Holo-[acyl-carrier-protein] synthase is the bacterial enzyme that attaches a phosphopantetheine arm to acyl carrier protein. The site considered here was a largely helical surface, bordered by a strand and a loop, where hydrophobic side chains lay among arginines.

Target sequence: MIEGIGIDIVEVERFKGAIERRGEGFLKRLFTDREILYARGKRRPEVHLAARFAAKVCVIKAFGSPLRFREVEILNEASGRPVVFAKALDKDFRISISITHDGGLAVAEALIERL

Starting minibinder, 73 residues: RMNFEGLTKEEAKAQVREFLEQVHFVLVVKGKIGDDLSKNPEFVEFKKRIDALGLDKDDFYALSFEIYKVLNQ

All structures and outcomes below were computed from predicted models of the binding interface, and none was measured. Each round introduced mutations into the best binder so far, called the working design.

## Round 1: Q15E, F25Y and Y68W

In the binder's first helix, Gln15 hydrogen-bonded to target Arg68, and Phe25 sat among target Phe15, Ala18, Ile19, Arg22, Phe26, Leu30 and Phe53. Tyr68, in its third helix, touched target Gly64. Mutating all three was predicted to be damaging. The variant could not be placed reliably, and no single mutation could be blamed.

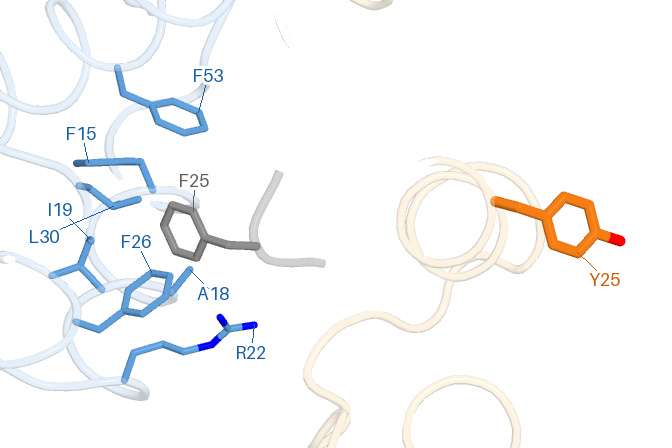
F25Y overlaid on the earlier pose, with the old side chain gray, the new one orange and target residues, including Phe15, Phe26 and Phe53, blue. In every panel, a dashed line is a polar contact in that particular model; the discussion ignores those that don't recur across predictions.

## Round 2: E21M

Binder Glu21, in the first helix, formed a salt bridge with target Arg29. Methionine here was expected to hurt. Its binding mode was uncertain, plausibly because a neutral side chain could not replace the charge pair.

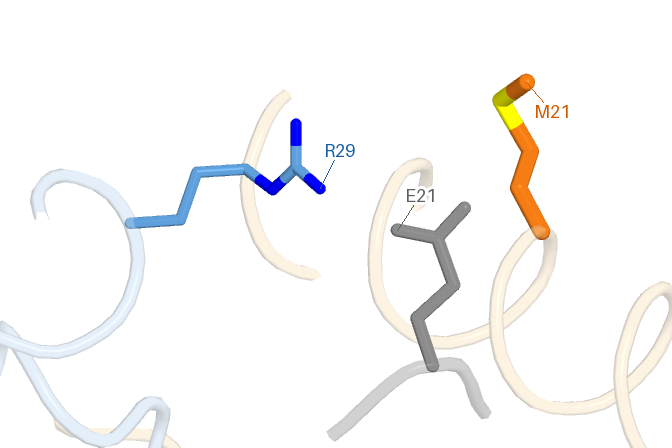
E21M overlaid on the earlier pose beside target Arg29.

## Round 3: R1Q, V28Q and V29M

The binder's terminal Arg1 touched target Phe63 and made a backbone hydrogen bond with Glu71. In the first helix, Val28 grazed target Arg14, Ala18, Arg21 and Arg22, while Val29 rested against target Phe15 and Phe53. Together the mutations were predicted to destabilize the complex. No dependable structure emerged to explain why.

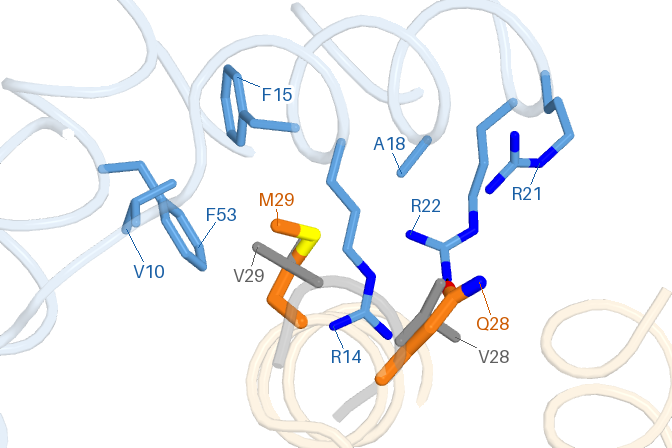
V29M and V28Q near target Arg14, Phe15, Ala18 and Phe53.

## Round 4: F25Y

Binder Phe25, enclosed by the target's aromatic cluster, was now mutated alone. Tyrosine was predicted to be damaging, and the binder's position became uncertain. Its hydroxyl was probably hard to accommodate in a mostly nonpolar pocket, which may also have contributed in round 1.

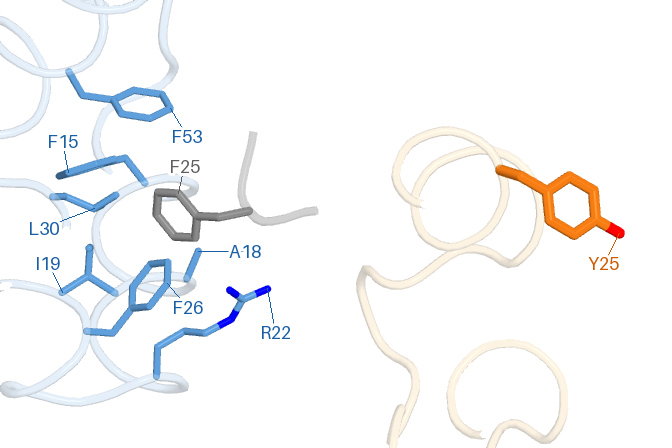
F25Y superimposed on the earlier pose among target Phe15, Ile19, Phe26, Leu30 and Phe53.

## Round 5: D35G

From a binder loop, Asp35 formed salt bridges with target Arg21 and Arg22. The change to glycine was expected to hurt. Modelling gave no trustworthy arrangement, though lost charge and added flexibility were both possible causes.

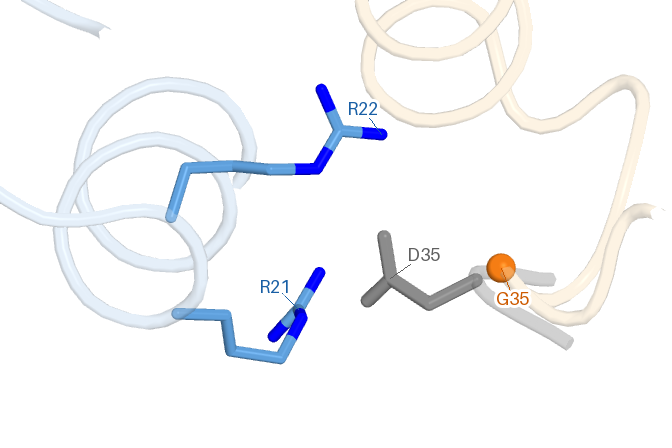
D35G beside target Arg21 and Arg22.

## Round 6: D35P

The same arginine-paired aspartate was next replaced by proline. This was predicted to destabilize the complex, again leaving the pose unresolved. Since flexible and rigid replacements both fared worse, the missing carboxylate was the simplest explanation.

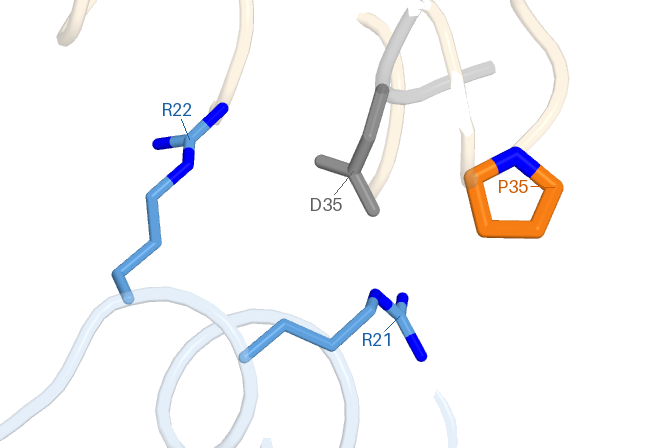
D35P with target Arg21 and Arg22.

## Round 7: G31Q

Gly31, in a binder loop, only brushed target Arg14. Glutamine was predicted to be damaging and yielded no convincing placement. So faint a contact did not explain the result, although the loop may have needed a backbone shape that glycine adopts easily.

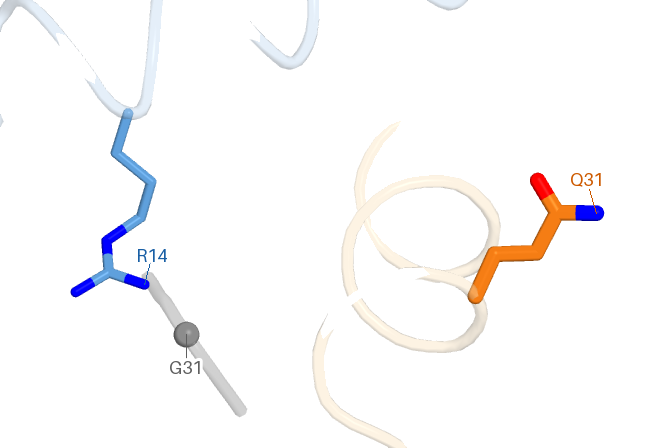
G31Q overlaid on the earlier pose near target Arg14.

## Round 8: R1I, E21Y and F25Y

Binder Arg1 contacted target Phe63 and Glu71, binder Glu21 paired with target Arg29, and binder Phe25 filled the aromatic pocket. Replacing them together was expected to hurt. New contacts could not be assigned, but the outcome agreed with rounds 2 and 4. The starting sequence remained the working design.

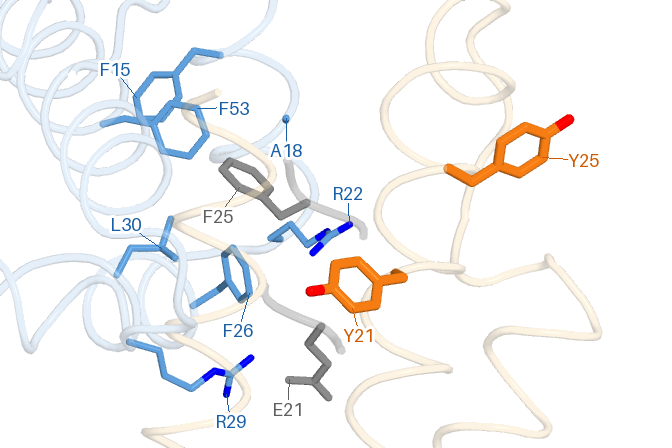
F25Y and E21Y superimposed on the earlier pose near target Phe15, Phe26, Arg29 and Phe53.

## Round 9: Q15D, F19W and Y68H

These binder positions all faced one target loop: Gln15 and Phe19, in the first helix, met target Arg68 and Pro66 respectively, and Tyr68 met target Gly64. The combination was predicted to stabilize the complex greatly, and it became the working design.

Binder Asp15 formed a salt bridge and a backbone hydrogen bond with target Arg68, while binder Trp19 spread across target Pro66, Leu67, Arg68 and Phe69. Binder His68 lay against target Ile60, Gly64, Ser65 and Pro66, hydrogen-bonding to the Ser65 backbone. Binder Met2 also reached target Pro66. Complementary charge and broader coverage of the loop probably contributed, but this round could not apportion the credit.

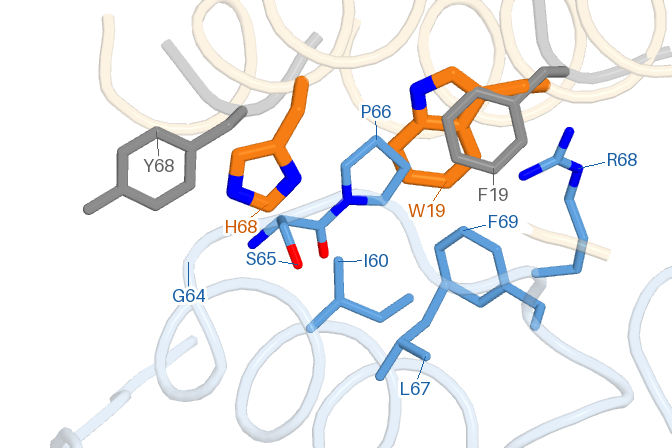
Y68H and F19W against target Ile60 and the stretch from Gly64 to Phe69.

## Round 10: Q22L

Gln22, in the binder's first helix, hydrogen-bonded to the backbone of target Arg29 and Phe69 and touched Leu30 and Phe69. Leucine was predicted to be severely damaging. No reliable pose was found, possibly because a hydrocarbon side chain could not supply those hydrogen bonds.

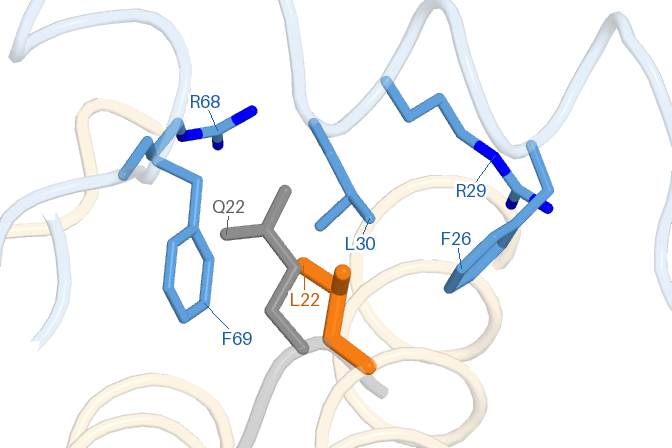
Q22L among target Arg29, Leu30 and Phe69.

## Round 11: M2Q, V26I and V29M

Met2, in the binder's terminal loop, touched target Pro66 and Arg68. In its first helix, Val26 met target Phe53 and Phe69, and Val29 met target Phe15 and Phe53 while making a backbone hydrogen bond with Arg14. The mutations were predicted to be tolerated, with no clear gain, and were not carried forward.

Binder Gln2 kept the methionine's partners, Ile26 added target Val57, and Met29 added packing against target Arg14 and Ala18. Elsewhere, binder Glu18 gained a salt bridge to target Arg29, while binder Arg1 lost its hydrogen bond. Such gains and losses may have cancelled.

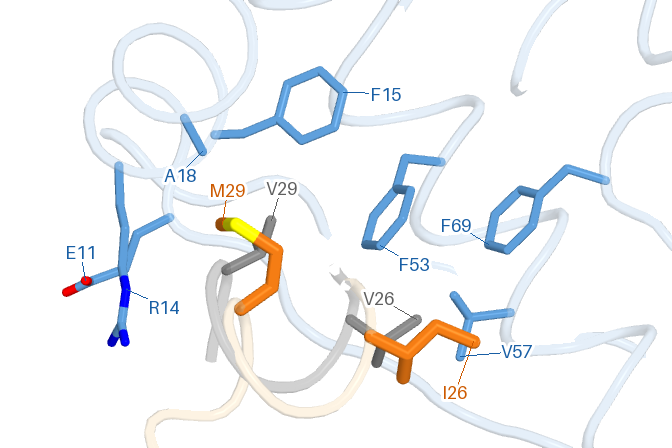
V29M and V26I near target Phe15, Phe53, Val57 and Phe69.

## Round 12: W19F

Binder Trp19, which spanned target Pro66 to Phe69, was returned to phenylalanine. The reversal was predicted to destabilize the complex sharply. The smaller ring touched only target Arg68, and binder His68 lost both target Ile60 and its hydrogen bond to Ser65. Tryptophan therefore mattered in this background, probably because its larger surface seated the binder against the loop.

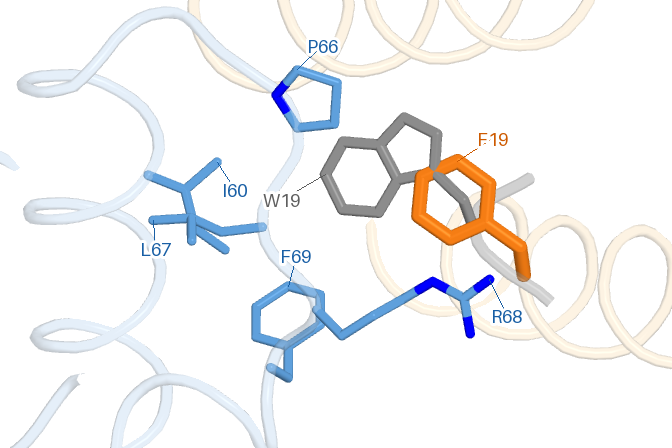
W19F beside target Pro66, Leu67, Arg68 and Phe69.

## Round 13: M2R

Arginine replaced binder Met2, which lay against target Pro66 and Arg68. It was expected to hurt considerably. The new side chain held no steady contact, and binder Arg1 and Gln22 lost hydrogen bonds to target Glu71 and Arg29 respectively. Because neutral glutamine had been tolerated alongside other mutations, repulsion from target Arg68 was a reasonable inference.

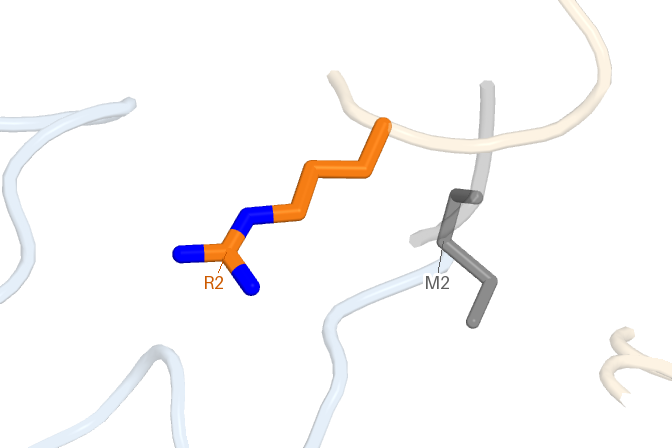
M2R, with the old binder overlaid on the new pose and no target residue close enough to draw.

## Round 14: E18H

Glu18, in the binder's first helix, made only marginal contact with target Arg29. Histidine was predicted to be highly damaging. Although it packed against that arginine and hydrogen-bonded to it, binder Met2 and Trp19 both lost target Pro66. Removing a negative charge may have shifted the binder in a way that new contacts elsewhere did not offset.

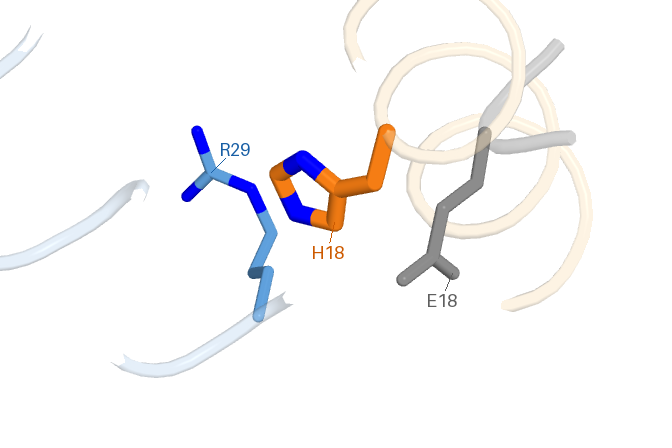
E18H next to target Arg29.

## Round 15: F60Y

Phe60, in the binder's third helix, had no persistent contact with the target. Tyrosine was predicted to be advantageous and joined the working design. It made no steady contact either, but binder Ser64 gained a hydrogen bond to target Arg68, while binder His68 lost its bond to target Ser65 and binder Met2 left target Pro66. The benefit was presumably indirect, and the contacts did not clearly explain it.

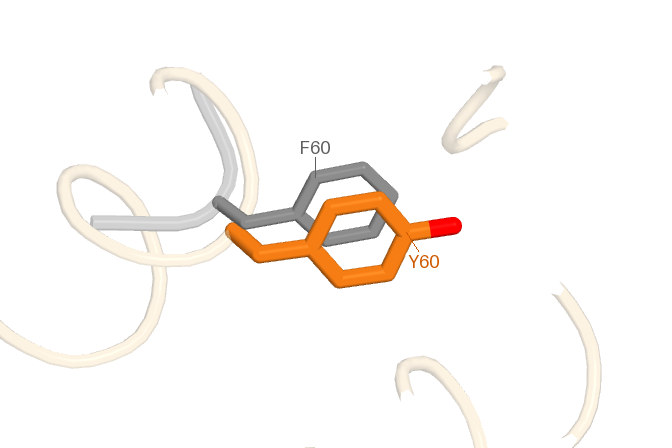
F60Y, with no target residue near enough to be shown.

## Round 16: Q22L

With Tyr60 in place, leucine again replaced binder Gln22, which still bonded to the backbone of target Arg29 and Phe69. The mutation was predicted to destabilize the complex strongly and was not kept. Leucine packed against target Phe26, Leu30 and Phe69 without those hydrogen bonds, and binder Trp19 and Val26 lost target Phe69 and Phe53 respectively. Extra nonpolar contact apparently could not replace the amide's anchoring role.

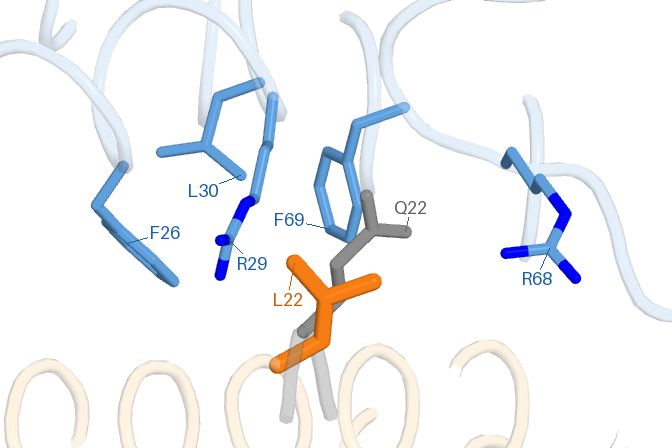
Q22L near target Phe26, Arg29, Leu30 and Phe69.

## The resulting design

The best design carried Q15D, F19W, F60Y and Y68H. It was predicted to form a far more favorable complex than the starting binder, with a confidently modelled interface.

Final sequence: RMNFEGLTKEEAKADVREWLEQVHFVLVVKGKIGDDLSKNPEFVEFKKRIDALGLDKDDYYALSFEIHKVLNQ

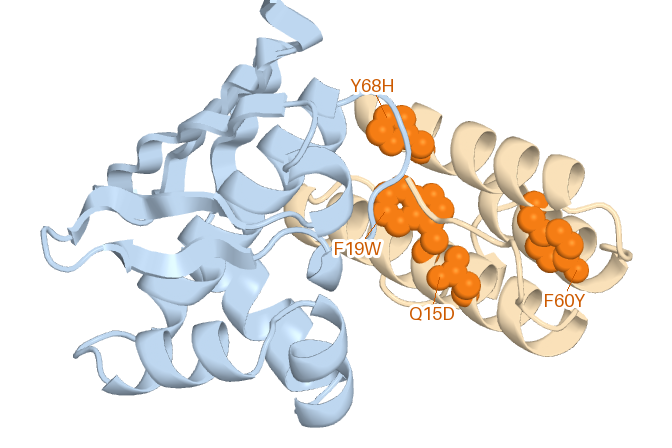
The whole final complex, with the target pale blue, the binder pale orange and side chains that differ from the start as orange spheres.

The predictions favored a binder whose first helix supplied a hydrophobic center: Phe25 in the target's aromatic pocket, aliphatic residues at positions 26 and 29, and tryptophan at 19 against the target's Pro66 loop. Glutamine at binder position 22 tied this center to the target backbone. Around it, acidic residues at binder positions 15, 18, 21 and 35 matched target Arg68, Arg29, Arg21 and Arg22. The third helix covered the target loop with Ser64 and His68, although the histidine was never tested alone, and tyrosine was preferred at position 60.

The predictions argued against adding a hydroxyl at binder position 25, shrinking the ring at 19, placing leucine at 22 or arginine at 2, replacing Gly31 with glutamine, and removing the negative charges that faced the target's arginines.